Edits to a minibinder against a Roseobacteraceae protein

The target was the beta-lactamase hydrolase-like protein phosphatase-like domain-containing protein from Roseobacteraceae.

Target sequence, possibly one domain of the protein: MTAQISTDDLPLIHALGFRSVMCNRPDGETQDQQLFAAIAQAADNVEMVSCYLPVPREGPSPETISSFLEALDTLPKPILAYCASGERSKRLFEKAHSEKSDTT

Starting binder sequence: QGPFSSPKEGREYMYNQFLRVAKEYKNDKSFIKRLKNFIEYQKKSGLMILPFSFPKKTLEKLEKEIDEIQ

Predicted structure:
């Protein structure tokens, strides 16, 4: 609960004005981790869009980066992205911005 | 298709949303505790606001303002 998003956090996330949640943490990394399906149900209950885009510890693949760019285009904003430490979400965002700047 | 015309405008909007919620729920202790934990989680890089991010200093300022509401 303290270091991770739980289903109990979704009403607060909605109240803050977030329109989407993106899960960058693969299911099953810890036993106390809530599964994406539970988060998705909680998001649906407050009419938020959810997205499962897991980033493995090895880092994002080109396919993961492409899916992330597509999600940034299509998901209602602002988006709350979460993982265990934020490093994987941050690296994904940084890599996606690097590739996007090549097309400026 | 973002609702924000610039990252600065998006950060300002979300900052104000945090303050609005803190003021609205100021007498709900469990809600305020969750809000503070949420901000702490962001400071620890457990989550990001897309398509922009909050600087850590901005999150620290936000925490201070929320404490002043209490």
């Amino acid at each position: 609960m303290t270091a991770q998003i739980s289903t109990d956090d979704l009403p607060l996330i909605h109240a803050l004005g977030f329109r989407s949640v993106m899960c960058n943490r693969p299911d099953g990394e810890t036993q106390d981790q809530q599964l994406f399906a539970a988060i998705a149900q909680a998001a649906d209950n407050v009419e938020m869009v959810s997205c499962y885009l897991p980033v493995p510890r090895e880092g994002p693949s080109p396919e993961t980066i492409s899916s992330f760019l597509e999600a940034l285009d299509t998901l209602p904003k602002p988006i709350l992205a979460y993982c265990a430490s934020g490093e994987r979400s941050k690296r994904l965002f940084e890599k996606a911005h690097s590739e996007k700047s090549d097309t400026t | 298709q973002g609702p924000f015309s610039s990252p600065k405008e998006g950060r300002e909007y979300m900052y104000n949303q945090f303050l609005r919620v803190a003021k609205e729920y100021k007498n709900d202790k469990s809600f305020i505790k969750r809000l503070k934990n949420f901000i702490e989680y962001q400071k620890k890089s457990g989550l990001m606001i897309l398509p922009f991010s909050f600087p850590k200093k901005t999150l620290e300022k936000l925490e201070k303002e929320i404490d002043e509401i209490q």

All structures and effects on binding described here were computed from models of the complex, and none was measured.

1. The first mutant applied Gln1Leu, Ser45Ala and Gly46Leu to the starting binder, which served as the initial reference. Gln1 had grazed target Lys77, while loop residues Ser45 and Gly46 made backbone hydrogen bonds to target Gly86 and Cys83, respectively. The prediction was essentially unchanged, and the reference stayed. Ala45 touched Gly86 without the bond, whereas Leu46 kept its bond and added contact with target Ala3 and Ser85, so the changes may have cancelled.

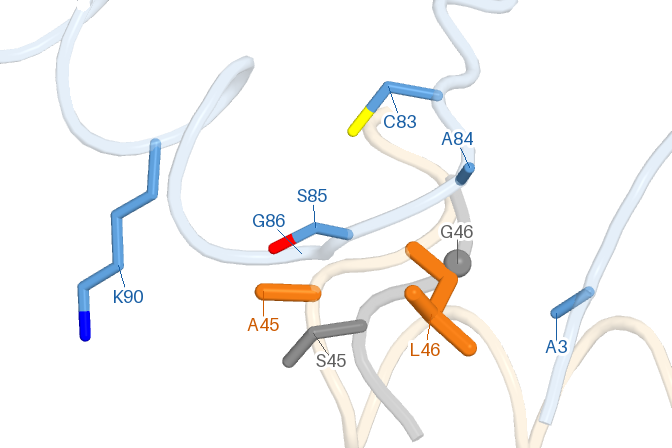
Gly46Leu and Ser45Ala, with old side chains in gray, new ones in orange and target residues, including Ala3, Cys83, Ser85 and Gly86, in blue. Each close-up shows one of several predicted models, with close polar atoms joined by dashes; a bond that most other predictions lack is treated as absent in the text.

2. Phe18Asp was paired with Leu50Met. Binder Phe18, in the first helix, had touched target Leu16; Leu50, on the binder's strand, lay among target Phe68, Leu72, Ile79, Ala81 and Phe93. The mutant came out behind in the prediction. Asp18 still met Leu16, but Met50 no longer packed against Ile79 or Ala81. Either a charge beside a hydrophobic residue or a poorer pocket fit could have been responsible.

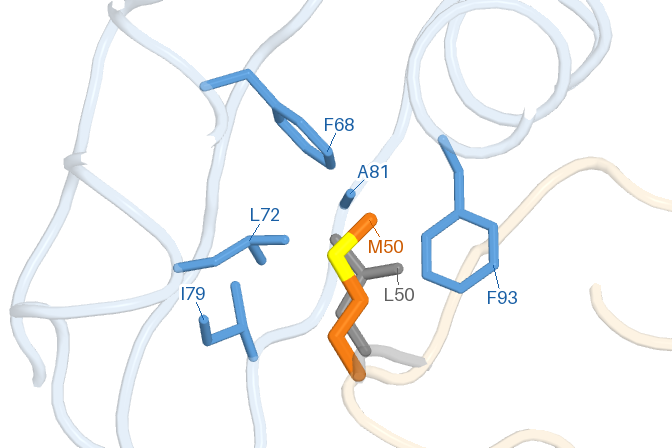
Leu50Met among target Phe68, Leu72, Ile79, Ala81 and Phe93.

3. Leu35Gln, Leu47Ser and Pro51Leu came together. Leu35, in the second helix, had covered target Leu12 and Leu16, strand residue Leu47 met target Leu80 and Tyr82, and Pro51 grazed target Lys77 and Phe93. A large predicted loss followed. Gln35 kept only Leu12, Ser47 hydrogen-bonded to the backbone of target Met1, and Leu51 brushed Phe93. Binder Met48 also lost its backbone bond to target Ala81. The polar replacements probably suited these hydrophobic surfaces poorly.

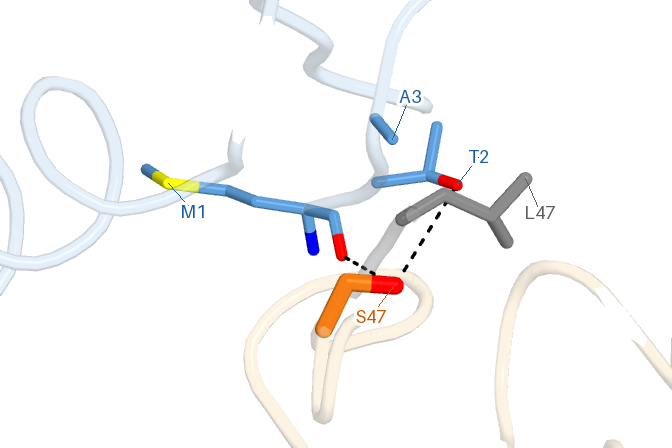
Leu47Ser near target Met1, Thr2 and Ala3, with the old binder laid onto the new pose.

4. This mutant carried Val21Thr and Pro51Ala. Val21, in the first helix, had rested on target Ala15 and Leu16, and Pro51 lightly touched target Lys77 and Phe93. It came out far behind in the prediction. Thr21 lost Ala15, Ala51 settled against Phe93, and binder Leu50 lost both target Phe68 and its backbone bond to target Ile79. Proline's rigidity may have steadied the strand, though the new hydroxyl at position 21 could also have cost something.

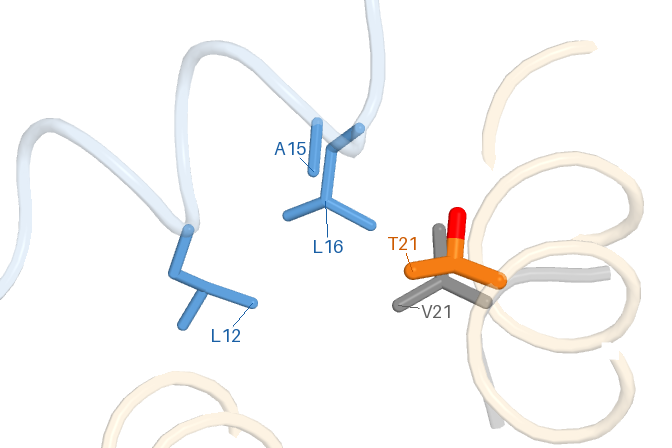
Val21Thr beside target Leu12, Ala15 and Leu16.

5. Phe31Met and Tyr41Phe altered the second helix, where Phe31 had touched target Leu12 and Tyr41 target Ala3. The result was a predicted gain, and the mutant became the reference. Both new residues kept those partners, and binder Phe38 additionally reached target Ile5 and Asp9. A flexible methionine or a ring without its hydroxyl may have let the helix seat more closely.

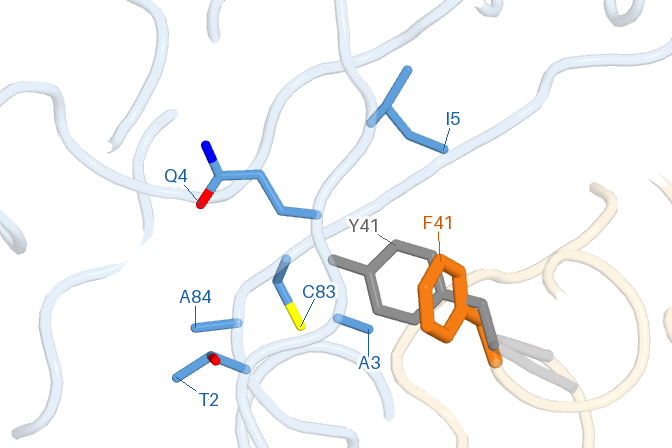
Tyr41Phe with target Ala3, Gln4, Ile5 and Ala84.

6. Ser45Gly was combined with Glu63Ile. Ser45 had lain against target Gly86 and shared a backbone hydrogen bond with it; Glu63, in the third helix, had no lasting target contact. The pair gave a predicted loss. Gly45 only skimmed Gly86, and Ile63 remained off the interface. The missing loop bond may have mattered, as may replacing a charge with a hydrophobic group away from the target.

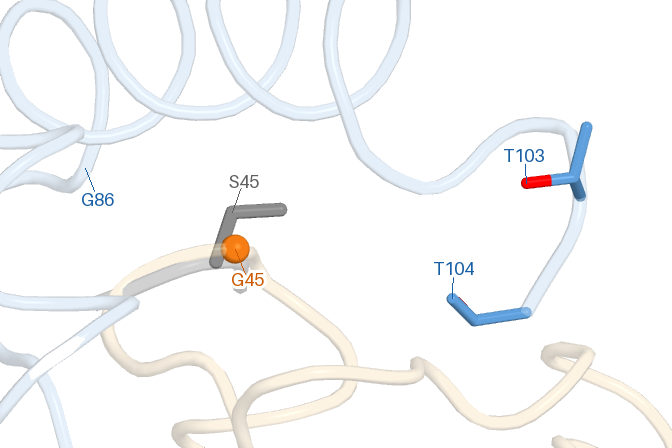
Ser45Gly near target Gly86, Thr103 and Thr104.

7. The edits were Gln42Phe and Ser45Pro. Gln42, in the second helix, had no regular partner on the target, while Ser45 was bonded to target Gly86. In the prediction, this mutant fell behind the reference. Phe42 reached target Phe18 and Leu80, and Pro45 touched Gly86 without a hydrogen bond. Proline lacks an amide hydrogen and restricts the backbone, which perhaps outweighed the added packing.

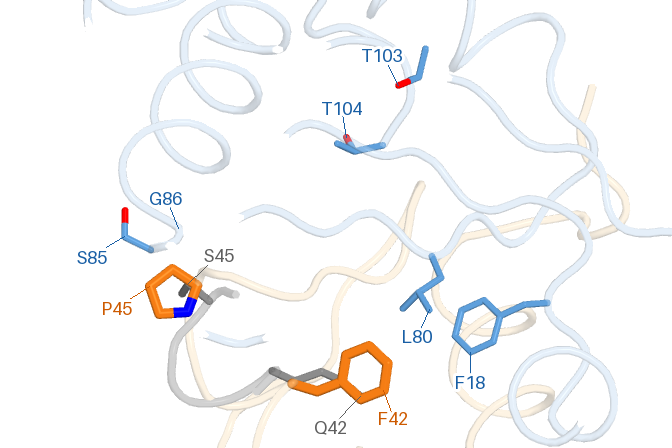
Ser45Pro and Gln42Phe with target Phe18, Leu80, Ser85 and Gly86.

8. Ser45Gly, Leu47Ala and Met48Ile changed the loop and strand. Ser45 had bonded to target Gly86, Leu47 touched target Leu80, and Met48 lay against target Ser89 and Phe93. The mutant came out ahead in the prediction and became the reference. Gly45 now made a backbone bond to target Glu87, Ala47 met target Tyr82, and Ile48 added target Lys90 while keeping the backbone bond to target Ala81. Binder Phe41 gained target Ile5 and Ala84, possibly because the smaller residue 47 left room.

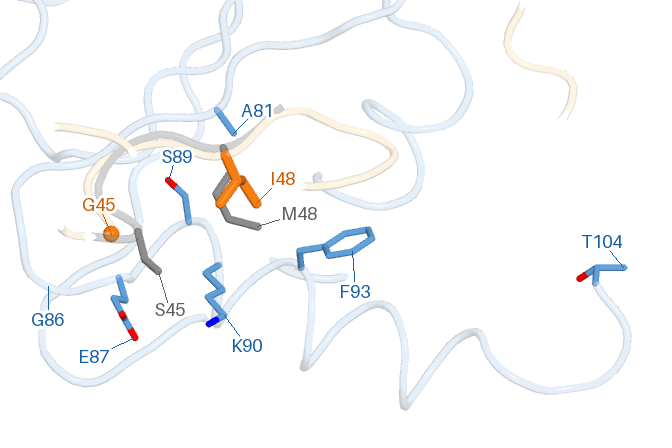
Met48Ile and Ser45Gly with target Ala81, Glu87, Ser89, Lys90 and Phe93.

9. Ser5Phe accompanied Ala47Gly. Loop residue Ser5 had no stable target contact, and Ala47 rested on target Tyr82. A predicted loss resulted. Phe5 found no partner, and Gly47 only brushed target Leu80, Ala81 and Tyr82, although binder Phe41 picked up Tyr82. Glycine probably removed a useful methyl group and loosened the strand.

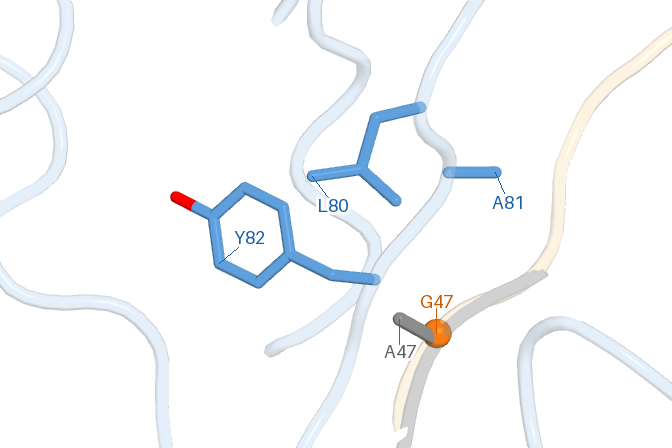
Ala47Gly opposite target Leu80, Ala81 and Tyr82.

10. Gln42Met and Pro55Ser changed a helix residue and a loop residue, neither in steady contact with the target. The prediction showed a gain, so both edits entered the reference. Met42 and Ser55 made no steady contact either, leaving the gain unexplained by the interface.

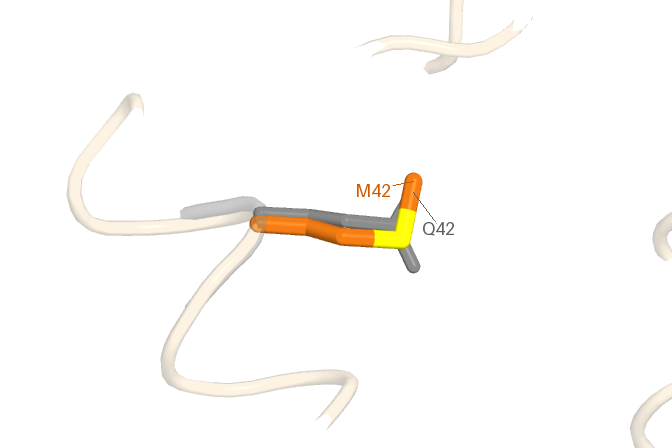
Gln42Met, with no target residue near enough to be drawn.

11. Ala47Leu and Leu50Phe enlarged two strand residues. Ala47 had touched target Leu80 and Tyr82, and Leu50 occupied the pocket of target Phe68, Leu72, Ile79, Ala81 and Phe93. This mutant came out behind in the prediction. Leu47 exchanged Tyr82 for target Ile5, which binder Phe38 and Phe41 both lost. Phe50 gave up Phe68 and Ala81 and touched target Lys77. The leucine may have crowded its neighbours, and the ring seemed to fit the pocket less well.

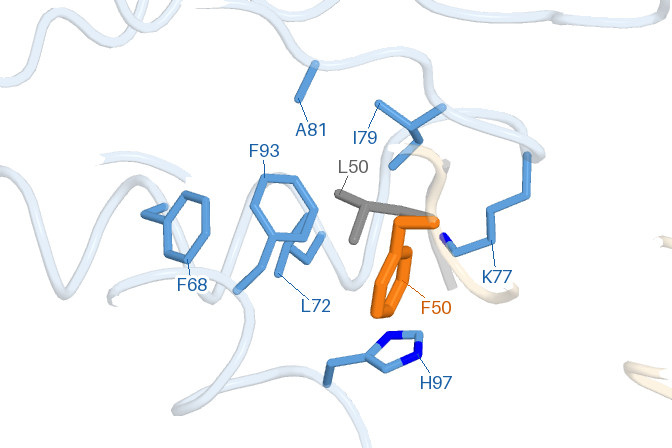
Leu50Phe among target Phe68, Leu72, Lys77, Ile79, Ala81 and Phe93.

12. Phe38Lys was made with Ile48Phe. Binder Phe38 had sat among target Ile5, Ile13, Leu16, Phe18 and Leu80; Ile48 bonded to the backbone of target Ala81 and touched target Ser89 and Lys90. The predicted loss was large. The binder took a different pose, with Lys38 forming a salt bridge to target Asp9 and Phe48 lying on target Thr2, Leu12, Ile13 and Leu16. A charge was probably incompatible with the hydrophobic patch that Phe38 had covered.

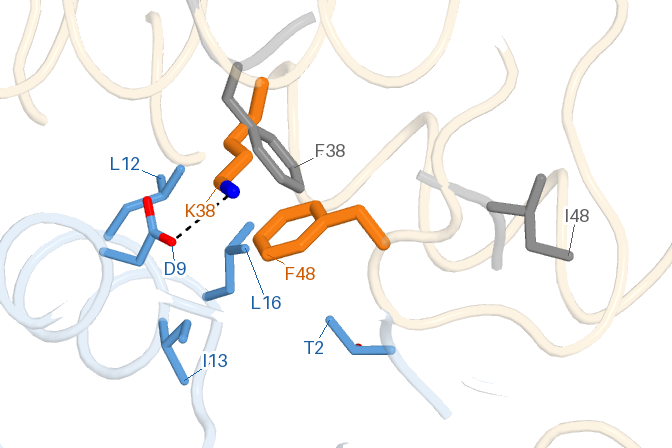
Ile48Phe and Phe38Lys near target Asp9, Leu12, Ile13 and Leu16, with the old binder laid onto the new pose.

13. This mutant combined Met14Leu, Val21Tyr and Phe38Trp. Met14 had touched target Phe18 and Pro78, Val21 target Ala15 and Leu16, and Phe38 the patch around target Ile13. The prediction put it far behind. Leu14 kept its partners and Tyr21 added target Leu12, while Trp38 hydrogen-bonded to target Asp9 but left target Leu16 and Phe18. Binder Met31 and Leu35 both lost Leu12, suggesting that the larger rings displaced them.

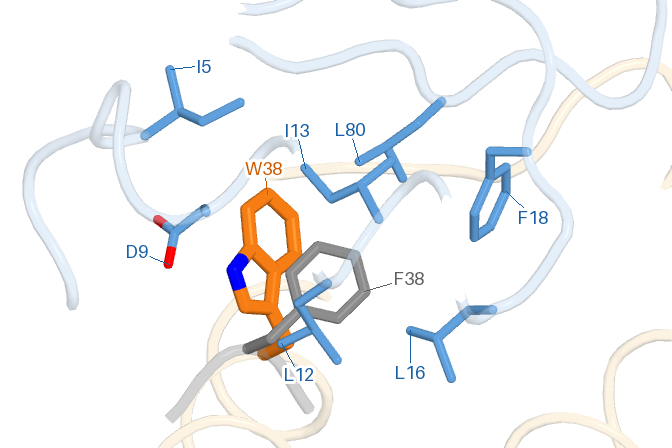
Phe38Trp with target Ile5, Asp9, Leu12, Ile13, Leu16, Phe18 and Leu80.

14. Arg34Gln and Lys44Arg both lay in the second helix. Arg34 had formed a salt bridge with target Asp9 and touched target Asp8 and Leu12; Lys44 grazed target Met1, Thr2 and Ser85. The mutant was about level in the prediction and was not kept. Gln34 hydrogen-bonded to Asp9 and the Asp8 backbone and retained Leu12, while Arg44 leaned on Met1. Neutral hydrogen bonds apparently could stand in for the salt bridge.

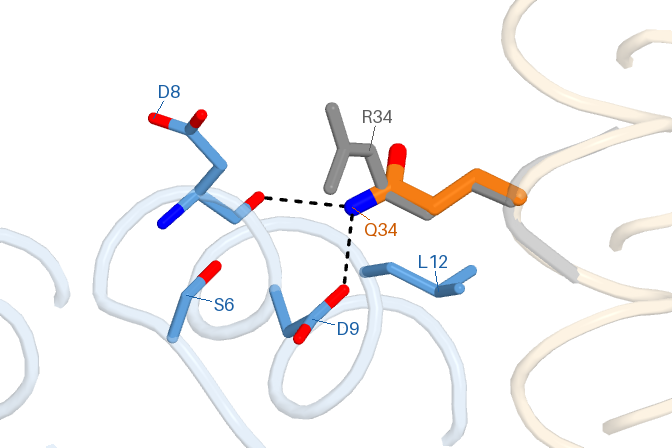
Arg34Gln beside target Ser6, Asp8, Asp9 and Leu12.

15. Met31Phe, Phe41Tyr and Ala47Leu restored three starting residues. Met31 had touched target Leu12, Phe41 target Ala3, Gln4, Ile5 and Ala84, and Ala47 target Leu80 and Tyr82. Together they produced a large predicted loss. Phe31 kept Leu12, but Tyr41 reached only target Thr2 and Ala3, Leu47 made merely glancing contacts, and binder Gly46 lost its bond to target Cys83. Extra bulk at positions 41 and 47 likely hindered close seating.

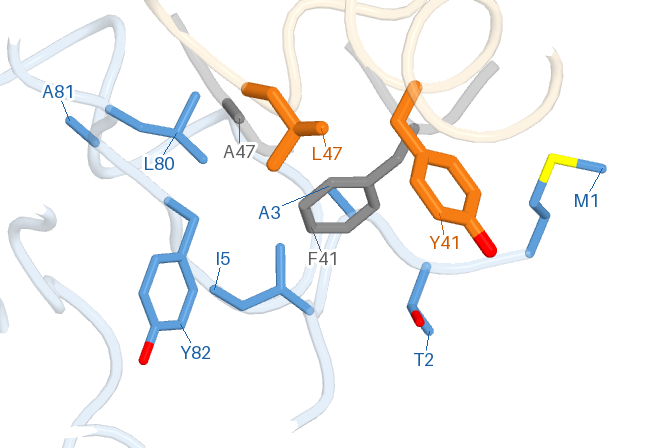
Phe41Tyr and Ala47Leu with target Thr2, Ala3, Ile5, Leu80 and Tyr82.

16. Phe4Leu and Arg34Tyr were joined by Ala47Leu. Phe4 had rested on target Pro78, Arg34 paired with target Asp9, and Ala47 met target Leu80 and Tyr82. The mutant came out far behind in the prediction. Leu4 shifted to target Lys77, Leu47 moved to target Ile5, and Tyr34 scarcely reached Asp9. Binder Met31 and Leu35 lost target Leu12. Unlike glutamine, tyrosine supplied no replacement hydrogen bonds, which may have compounded a poor fit at position 47.

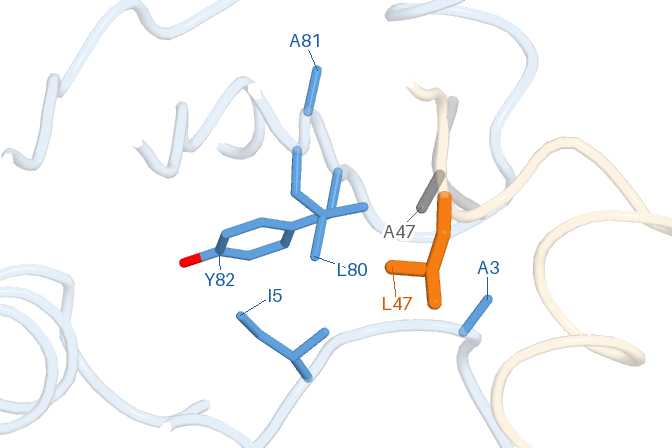
Ala47Leu near target Ala3, Ile5, Leu80, Ala81 and Tyr82.

17. Lys44Met was paired with Leu50Asp. Lys44 had brushed target Met1, Thr2 and Ser85, while Leu50 filled the pocket around target Phe68 and Ala81. There was a large predicted loss. Met44 touched Met1, and Asp50 formed a salt bridge with target Lys77 but lost Phe68 and Ala81. The ion pair probably could not repay the cost of placing a carboxylate among hydrophobic side chains.

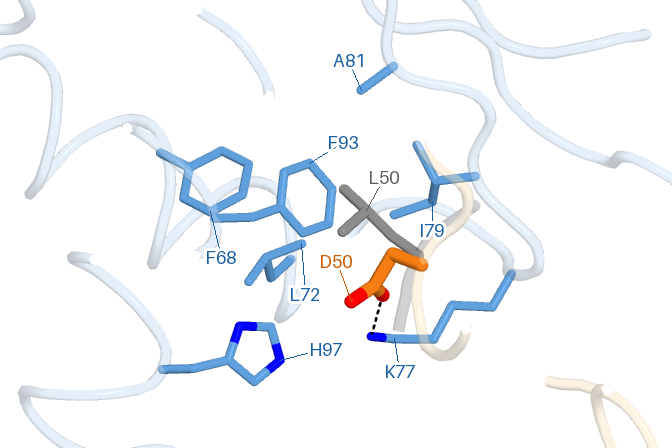
Leu50Asp among target Phe68, Leu72, Lys77, Ile79, Ala81 and Phe93.

18. The edits were Leu35Asn and Lys44Glu. Leu35 had covered target Leu12 and Leu16, and Lys44 lay loosely by target Met1, Thr2 and Ser85. The prediction placed the mutant behind the reference. Asn35 lost Leu16, as glutamine had, and Glu44 grazed target Ser85 and Glu87. Reduced hydrophobic cover was a likely cause, perhaps with repulsion between the glutamates.

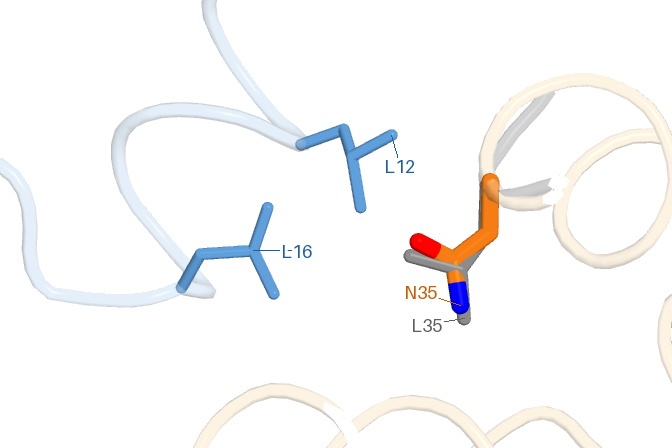
Leu35Asn beside target Leu12 and Leu16.

19. Phe41Leu, Ala47Lys and Leu50Ala were combined. Phe41 had touched target Ala3, Gln4, Ile5 and Ala84, Ala47 target Leu80 and Tyr82, and Leu50 the pocket beside target Ile79. The outcome was a large predicted loss. Leu41 lay on target Met1, Thr2 and Ala3, Lys47 kept Leu80 and bonded to the Ala3 backbone, and Ala50 retained only Ile79. Vacating the pocket and removing the ring plausibly both contributed.

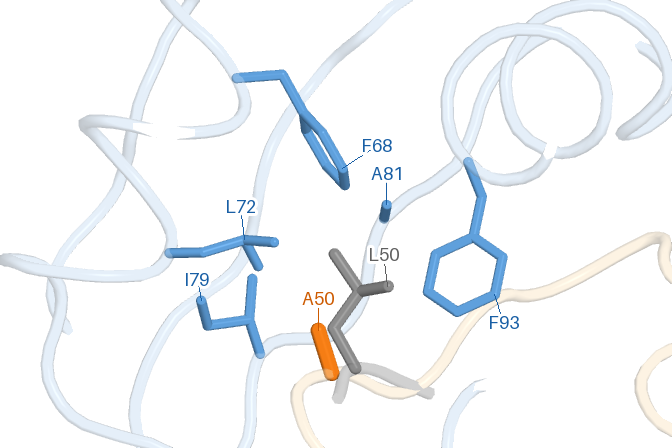
Leu50Ala among target Phe68, Leu72, Ile79, Ala81 and Phe93.

The best design overall was mutant 10, carrying Phe31Met, Tyr41Phe, Gln42Met, Ser45Gly, Leu47Ala, Met48Ile and Pro55Ser. It came out far ahead of the starting binder in the prediction, with a confidently modelled interface.

Final binder sequence: QGPFSSPKEGREYMYNQFLRVAKEYKNDKSMIKRLKNFIEFMKKGGAIILPFSFSKKTLEKLEKEIDEIQ

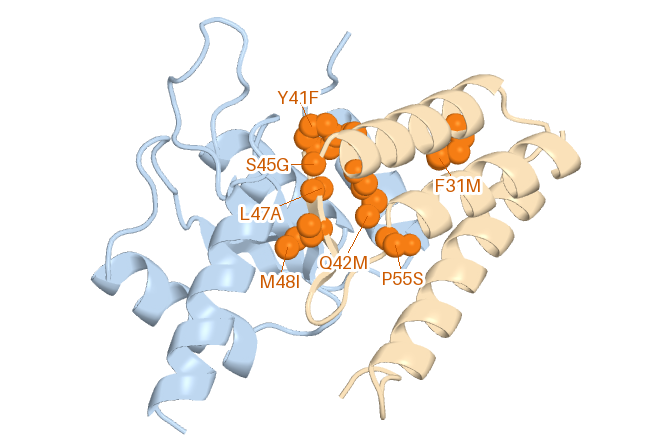
The whole final complex, with the target in pale blue, the binder in pale orange and side chains that differ from the start as orange spheres.

The predictions favored a binder that covered the target's hydrophobic surface with helices and paired its backbone with the target's strand. Because edits always came in groups, the preferences at single positions remain inferences. On the helices, the favored residues were Phe38 in the patch of target Ile5, Ile13, Leu16, Phe18 and Leu80, and Phe41 against target Ala3, Ile5 and Ala84. Nonpolar binder Val21, Met31 and Leu35 covered target Leu12, Ala15 and Leu16 between them. Position 34 accepted arginine or glutamine, both able to bond to target Asp9.

Binder Gly46, Ile48 and Leu50 made backbone hydrogen bonds to target Cys83, Ala81 and Ile79, respectively. Here the predictions favored a small alanine at 47, a hydrophobic isoleucine at 48, leucine in the pocket at 50 and a retained proline at 51. They disfavored mutants with polar or charged residues at binder positions 18, 21, 35, 38 or 50, larger rings at 21, 38 or 50, or a replacement for Ala47, even when these gained a new hydrogen bond or salt bridge.